# Mutating a minibinder against a HicB family protein

The target is a HicB family protein from the Staphylococcus intermedius group, and the sequence used may represent one domain of it.

Target sequence: MKDINYYLKLPYTLKIEQDTDYDGSEYFIAKYEELDGLVGTGDSEIKAVNDLLTIKKDWFEANLNVGTPIPEPITKKIEEQTRFTLRLPSHIDKQLNQYMQRENVSKNTAIIVLLQSGLYHNFHEEIENKVSHRLN

Starting binder, 71 residues: MDVEEILERLLEEFPALEKYLDDIEDIEVEETDDELIVRILLKNGKLMVFKRPKDGDEEKKPFQFSFEIAR

Predicted structure:
């Protein structure tokens, strides 16, 4: 029988989304594509990821304890993940390592969170510019 | 079944629920034709949702657990 340590090591696909609360404020949702019923939330991408990571173990324990089947990642097909080599300026790598230590996340997770935040803000700014043109 | 009895059974099936007890803001129990649904609202706007089929079988299935967003 597979134990919790088996599942904790599997490369589930992290997704980060943005949503709007009842009062119109923005919040973020972190989840794994393969795992239903496991979500983290927060007022930033990294807070949502940390929330997800905090409850992840409890979610696995609950499902293993009652015998609910836990899906394994489809990404046993490695071709579905993009892989590349990146050379970082020294000062950026230092800042990235400080971020990783502060947030207690892996380098891969830190990069995904930071990229998602930057991409979200770039996309959100584009929409805001279109709305501004129409109002003028 | 009252809320205290439900919580005692959930703690037996999901011991990790103990970590969340101080964060509970509300507990709603919904009974449909097919399911018993317990929704525990946490202070951070998240729901712990426990669902179980209602059937006349001698065996009772354990609750299925999920986190959901209440925001």
């Amino acid at each position: 029988m597979k134990d919790i340590n088996y599942y904790l090591k599997l490369p589930y696909t992290l997704k980060i989304e943005q949503d709007t609360d009842y009062d119109g404020s923005e919040y973020f949702i972190a989840k794994y594509e393969e795992l239903d019923g496991l979500v983290g939330t927060g007022d930033s991408e990294i807070k949502a990821v940390n929330d997800l990571l905090t409850i992840k173990k409890d979610w696995f324990e609950a499902n293993l304890n009652v015998g609910t089947p836990i899906p394994e990642p489809i990404t046993k097909k490695i071709e579905e993940q993009t892989r590349f080599t990146l050379r970082l300026p020294s000062h950026i790598d230092k800042q990235l390592n400080q971020y990783m230590q502060r947030e207690n996340v892996s380098k891969n997770t830190a990069i995904i969170v930071l990229l998602q935040s930057g991409l979200y803000h770039n996309f959100h700014e584009e929409i805001e510019n279109k709305v501004s043109h129409r109002l003028n | 079944m009252d809320v205290e009895e439900i919580l005692e059974r959930l703690l037996e099936e999901f011991p990790a629920l103990e970590k969340y007890l101080d964060d509970i803001e509300d507990i709603e129990v919904e009974e449909t034709d097919d399911e018993l649904i317990v929704r525990i609202l946490l202070k951070n706007g998240k729901l712990m949702v426990f669902k179980r089929p209602k059937d006349g079988d001698e065996e009772k299935k354990p609750f299925q657990f999920s986190f959901e967003i209440a925001r």

The site on the target combines a helical surface running from Asp51 to Val66, a loop from Gly37 to Val39, and the strand residues Asp21, Tyr27, Ile29 and Thr41.

All structures and changes in binding here come from computation, not measurement. Each trial mutates the best design so far, called the reference, and is compared with it. Residues belong to the binder unless marked as the target's.

## Trial 1: Glu68→Asn

With Glu68→Asn, predicted affinity goes down. Glu68, in the fourth strand, only grazes target Val39, yet the variant has no reliable bound pose. So light a contact does not explain the loss, and the mutation is dropped.

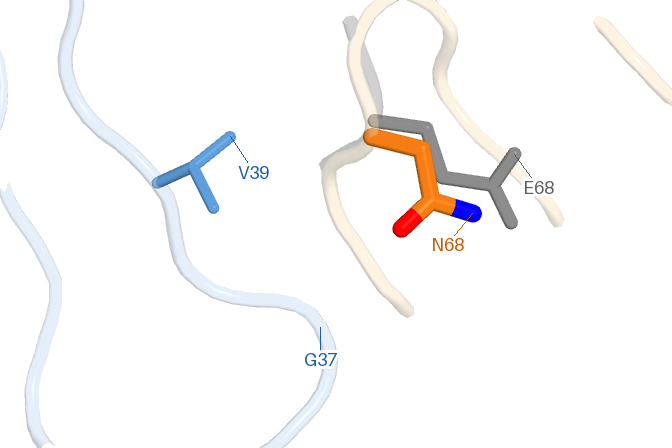
Glu68→Asn near target Gly37 and Val39, with the old side chain gray, the new one orange and target residues blue. The close-ups each come from a single predicted structure, whose polar contacts are dashed; a bond that most other predictions lack is treated as absent in the text.

## Trial 2: Tyr20→Trp/Lys46→Arg/Phe65→Leu

Applied to this binder, Tyr20→Trp/Lys46→Arg/Phe65→Leu is predicted to be neutral for binding. In the second helix, Trp20 loses tyrosine's hydrogen bond to target Asp58 but rests against both that residue and target Ile55. In the third strand, Arg46 keeps lysine's salt bridge to target Asp51 and also reaches target Ile55. In the fourth, Leu65 touches target Ala62 but gives up target Trp59. Gains and losses may cancel, and the reference stays.

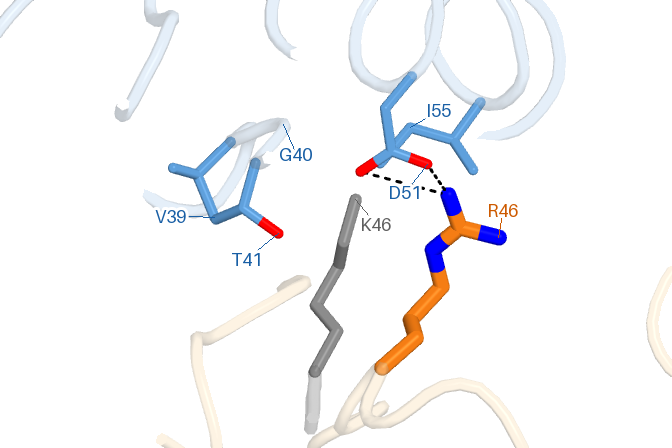
Lys46→Arg beside target Thr41, Asp51 and Ile55.

## Trial 3: Lys46→Phe/Pro62→Gln/Arg71→His

Modelling says Lys46→Phe/Pro62→Gln/Arg71→His greatly weakens the interface. In the reference, Lys46 pairs with target Asp51, the loop residue Pro62 touches target Val66, and the C-terminal Arg71 pairs with target Asp21 while lying against target Tyr27. The variant cannot be placed with confidence. Removing two positive charges that face aspartates is a plausible cause.

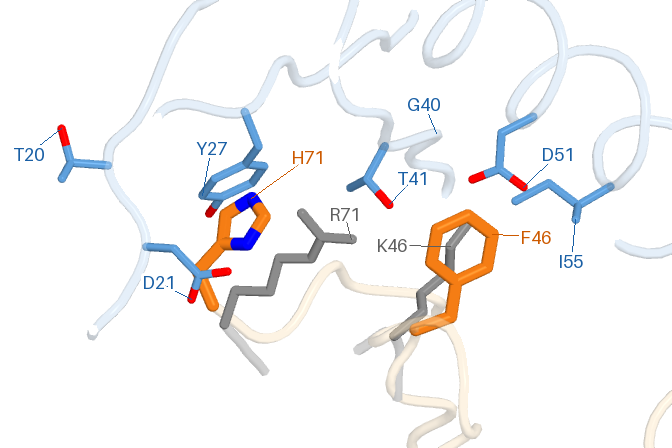
Arg71→His and Lys46→Phe, overlaid on the reference pose, near target Asp21, Tyr27, Asp51 and Ile55.

## Trial 4: Lys46→Arg/Arg52→Met/Ile69→Pro

The Lys46→Arg/Arg52→Met/Ile69→Pro variant, set against the reference, is a weaker predicted binder. Its pose is uncertain. Arg52, in the third strand, has no lasting target contact to lose, whereas Ile69, in the tail, nestles among target Tyr27, Ile29, Val39 and Thr41. Proline restricts the backbone and may fill this patch poorly, though its effect is not isolated.

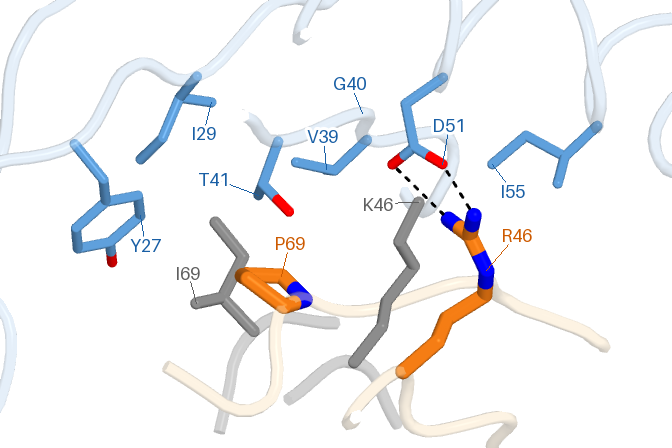
Lys46→Arg and Ile69→Pro with target Tyr27, Ile29, Val39 and Asp51.

## Trial 5: Glu13→Thr/Phe65→Asn/Arg71→Gln

With Glu13→Thr/Phe65→Asn/Arg71→Gln, computed affinity falls sharply. No dependable pose emerges. Glu13, in the first helix, makes a backbone hydrogen bond to target Asn65, which threonine could in principle keep. Likelier problems are a polar amide replacing the ring that meets target Trp59 and Ala62, and the lost charge opposite target Asp21.

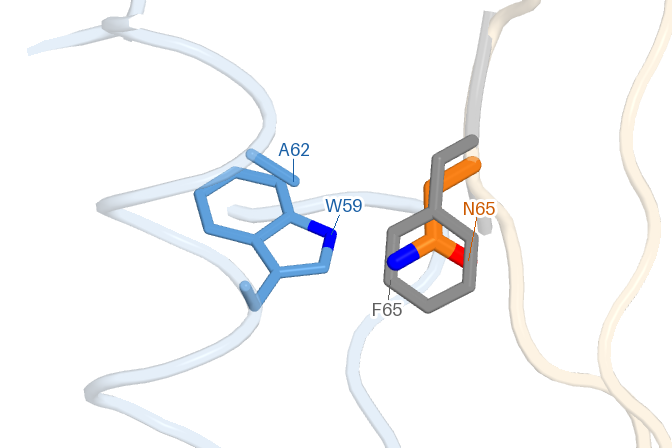
Phe65→Asn, overlaid on the reference pose, beside target Trp59 and Ala62.

## Trial 6: Ala16→Thr/Phe67→Ser/Arg71→Trp

In this binder, Ala16→Thr/Phe67→Ser/Arg71→Trp is predicted to be highly detrimental to binding. In the reference, Ala16 of the second helix touches target Asp58. Phe67, in the fourth strand, makes a backbone-to-backbone hydrogen bond with target Gly37 and sets its ring against target Ile55 and Trp59. The variant finds no convincing pose, perhaps because it loses both this ring and the Arg71 charge.

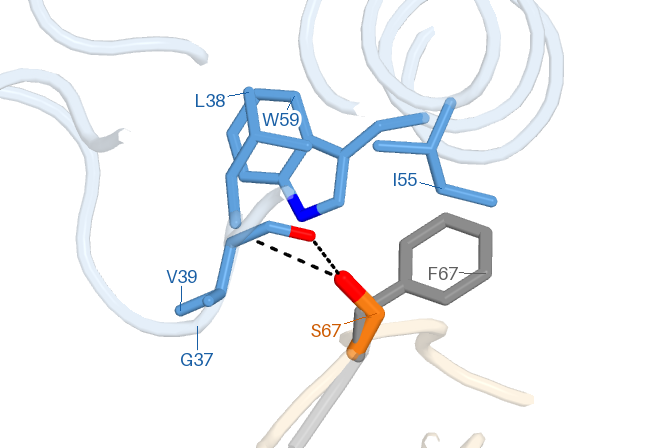
Phe67→Ser among target Gly37, Val39, Ile55 and Trp59.

## Trial 7: Lys46→Arg

Modelling says Lys46→Arg alone strengthens the interface. Arginine preserves the salt bridge to target Asp51 and adds contact with target Ile55, probably through its longer reach and broad guanidinium group. This suggests that its companion mutations mask a benefit in trials 2 and 4. The variant becomes the reference.

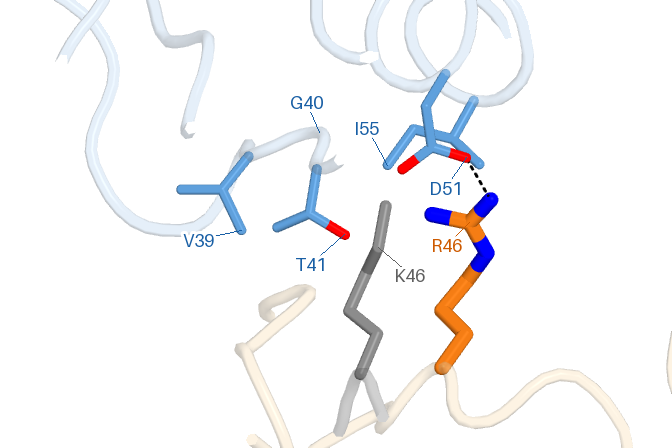
Lys46→Arg with target Val39, Thr41, Asp51 and Ile55.

## Trial 8: Glu28→Asp

The Glu28→Asp variant is expected to bind about as well as the reference. This first-strand position keeps its charge, and neither side chain consistently meets the target. The mutation is not kept.

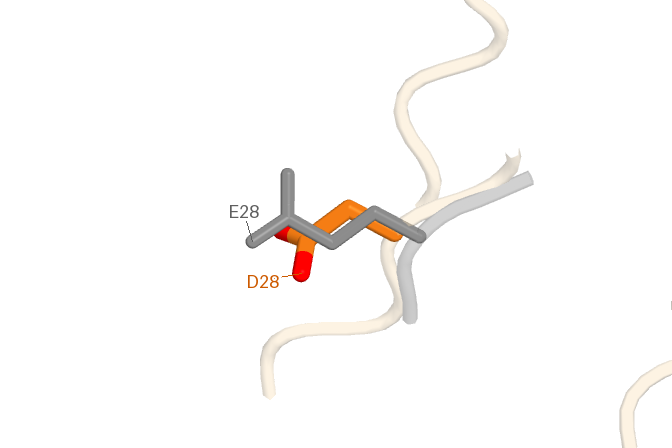
Glu28→Asp, with no target residue near enough to draw.

## Trial 9: Ile69→Met

With Ile69→Met, predicted affinity drops. Methionine touches the same target residues, Tyr27, Ile29, Val39 and Thr41, so the contacts alone give no explanation. Branched isoleucine may fit more snugly, or lose less freedom on binding than flexible methionine. Ile69 stays.

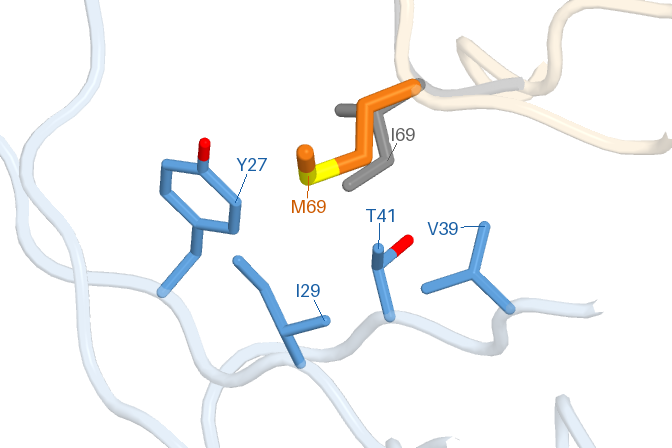
Ile69→Met among target Tyr27, Ile29, Val39 and Thr41.

## Trial 10: Phe67→Val

Applied to the reference, Phe67→Val is predicted to be neutral. Valine keeps the backbone hydrogen bond to target Gly37 and the contact with target Ile55, and trades target Trp59 for target Val39. Tyr20 also gains contact with target Ile55. A smaller hydrophobic residue suited to strands apparently suffices, but the reference retains Phe67.

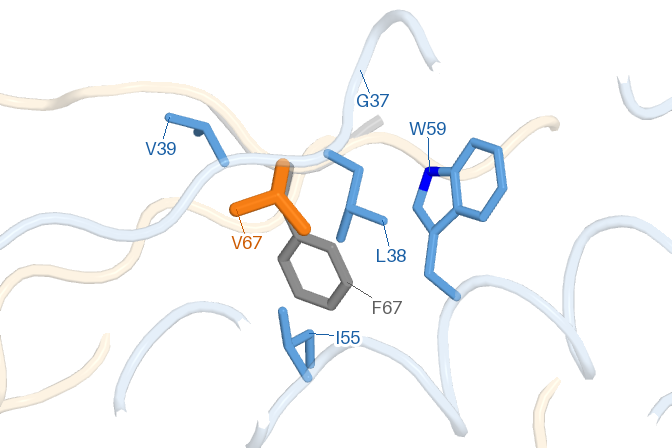
Phe67→Val near target Gly37, Val39, Ile55 and Trp59.

## Trial 11: Phe65→His/Ala70→Val/Arg71→Lys

Modelling says Phe65→His/Ala70→Val/Arg71→Lys severely weakens the interface. The bound arrangement is unresolved. Ala70 has no regular target contact in the reference. Histidine may be too polar for target Trp59 and Ala62, and lysine, although positive, may not reproduce arginine's fit at target Asp21 and Tyr27. These effects cannot be separated.

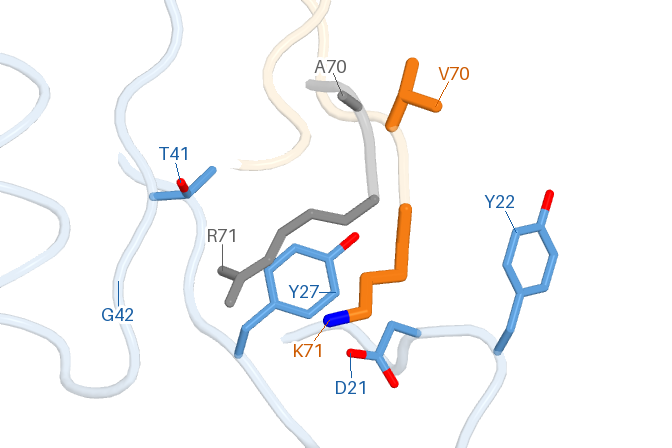
Arg71→Lys and Ala70→Val near target Asp21, Tyr27 and Thr41.

## Trial 12: Phe14→Met/Lys19→Tyr/Arg71→Asn

Set against the reference, Phe14→Met/Lys19→Tyr/Arg71→Asn gives a much weaker predicted binder. In the reference, the loop residue Phe14 leans on target Ala62 and Val66, while Lys19 in the second helix forms a salt bridge with target Asp58. The variant lacks a trustworthy pose, possibly because target Asp58 and Asp21 both lose their charged partners.

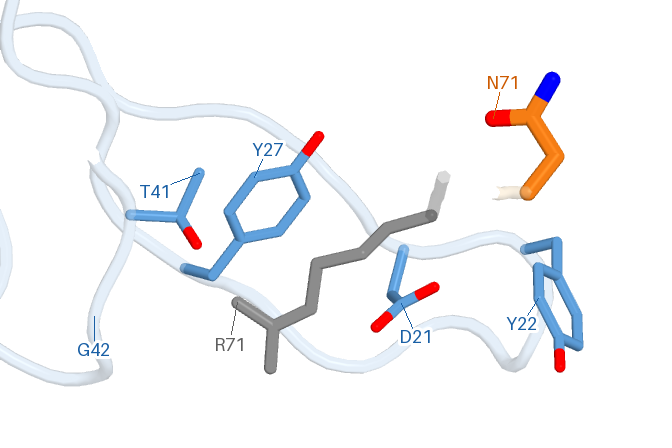
Arg71→Asn, overlaid on the reference pose, near target Asp21, Tyr22 and Tyr27.

## Trial 13: Glu12→Gln/Ser66→Asn/Phe67→Tyr/Arg71→Ile

With Glu12→Gln/Ser66→Asn/Phe67→Tyr/Arg71→Ile, computed affinity falls steeply. The variant cannot be reliably positioned. In the reference, Glu12 only brushes target Asn65, and Ser66 sits against target Gly37. Tyr67 would bring a hydroxyl toward hydrophobic target Ile55 and Trp59, and Ile71 cannot form a salt bridge, so either could contribute.

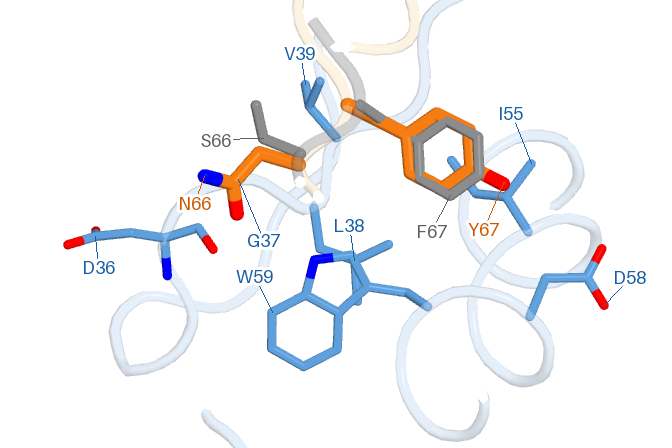
Phe67→Tyr and Ser66→Asn with target Gly37, Ile55 and Trp59.

## Trial 14: Arg71→Asn

On its own, Arg71→Asn is predicted to be detrimental to binding. Short, neutral asparagine loses the salt bridge to target Asp21 and the contact with target Tyr27, and forms nothing lasting in their place. This isolates a contribution from Arg71, which stays. The loss is smaller than in trial 12, suggesting that the other mutations there add harm.

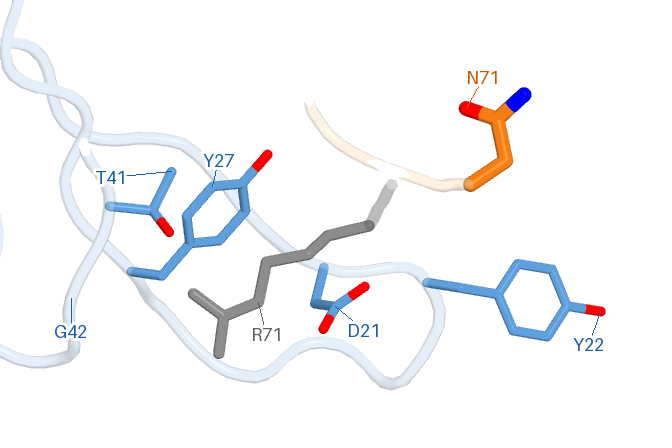
Arg71→Asn beside target Asp21, Tyr22 and Tyr27.

## Trial 15: Tyr20→Lys/Arg46→Tyr/Phe67→Trp/Arg71→Lys

Modelling says Tyr20→Lys/Arg46→Tyr/Phe67→Trp/Arg71→Lys greatly weakens the interface. No clear pose is found. All four mutations replace interface residues. Tyr46 removes the charge facing target Asp51, and bulky Trp67 may crowd target Ile55 and Trp59, but no single mutation can be blamed.

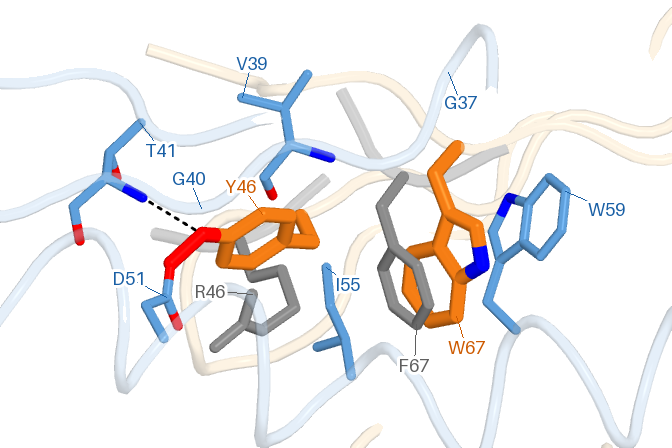
Phe67→Trp and Arg46→Tyr near target Gly37, Asp51, Ile55 and Trp59.

## Trial 16: Glu13→Asp/Phe14→Ile/Ala16→Val

The Glu13→Asp/Phe14→Ile/Ala16→Val variant is a stronger predicted binder than the reference. Where Ala16 only skims target Asp58 and Glu61, Val16 presses against both and against target Ala62. Ile14 maintains contact with target Ala62 and Val66, while Asp13 loses the backbone hydrogen bond to target Asn65 and makes only glancing contacts. Fuller packing by valine is a plausible, untested explanation. All three mutations enter the reference.

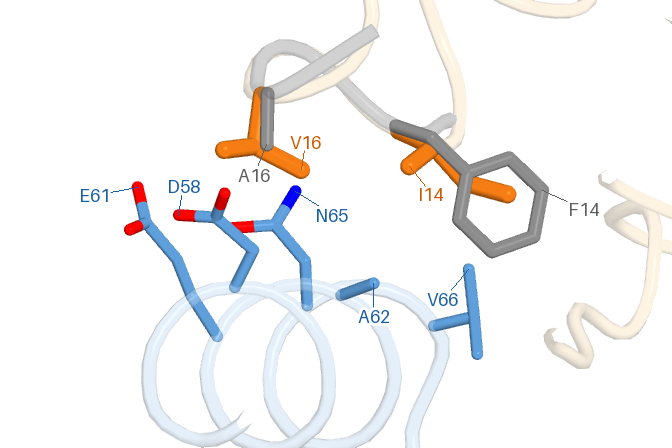
Phe14→Ile and Ala16→Val along target Asp58, Glu61, Ala62 and Val66.

## Trial 17: Lys54→Leu/Lys61→Arg/Pro62→Lys/Phe65→Leu

With Lys54→Leu/Lys61→Arg/Pro62→Lys/Phe65→Leu, predicted affinity goes up. Loop positions 54 and 61 have no persistent target contact before or after, and Lys62 meets target Val66 as proline does. Leu65 keeps target Ala62 but loses target Trp59, and Ile14 loses target Val66. These contacts do not account for the gain. All four mutations are carried forward.

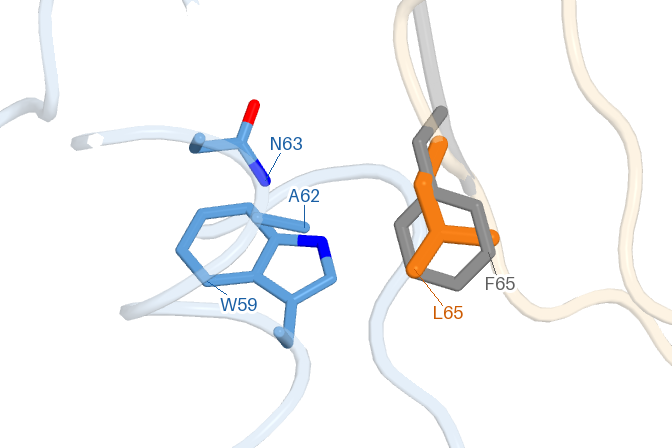
Phe65→Leu beside target Trp59, Ala62 and Asn63.

## Trial 18: Asp55→Glu

Applied to this binder, Asp55→Glu is predicted to be neutral for binding. The loop residue stays acidic and does not steadily engage the target in either form. The reference is unchanged.

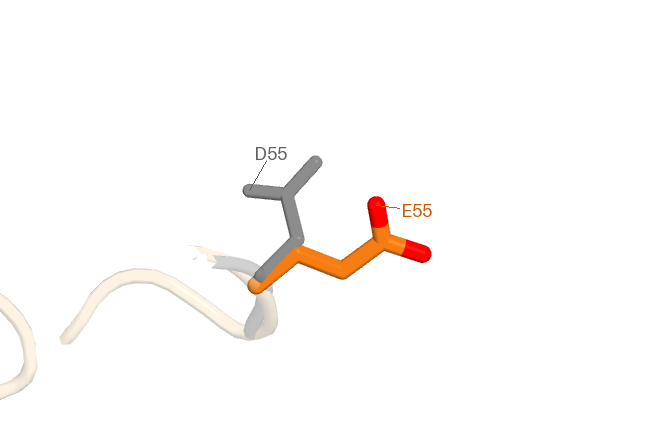
Asp55→Glu, with no target residue close enough to show.

## What this target wants from a binder

The best design is the trial 17 variant, predicted to bind far better than the start. It carries Glu13→Asp/Phe14→Ile/Ala16→Val/Lys46→Arg/Lys54→Leu/Lys61→Arg/Pro62→Lys/Phe65→Leu.

Final sequence: MDVEEILERLLEDIPVLEKYLDDIEDIEVEETDDELIVRILLKNGRLMVFKRPLDGDEEKRKFQLSFEIAR

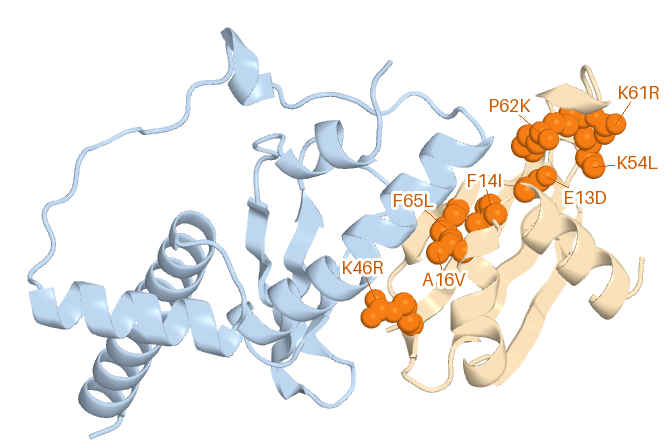
The final complex, with the target pale blue, the binder pale orange and side chains that differ from the start as orange spheres.

The final interface is modelled with confidence, although fine contacts vary between models. Here Asp13 does make the backbone hydrogen bond to target Asn65, and Val16 rests only on target Asp58.

The predictions favor positive side chains opposite the site's aspartates: Lys19 at target Asp58, Arg46 at target Asp51 and Arg71 at target Asp21. Single mutations support arginine over lysine at position 46 and over asparagine at 71. Tyr20 adds a hydrogen bond to target Asp58.

They also favor hydrophobic residues along the fourth strand and tail. Position 65 accepts leucine or phenylalanine against target Ala62. Position 67 accepts phenylalanine or valine against target Ile55, with its backbone bonded to target Gly37. Position 69 prefers isoleucine to methionine at target Ile29, Val39 and Thr41. Against the target's helical surface, Ile14 and Val16 are favored as part of a group with Asp13.

The predictions argue against removing the salt-bridging charges. Polar residues at 65, serine, tyrosine or tryptophan at 67, and proline at 69 also look unfavorable, though each is tested only alongside other mutations.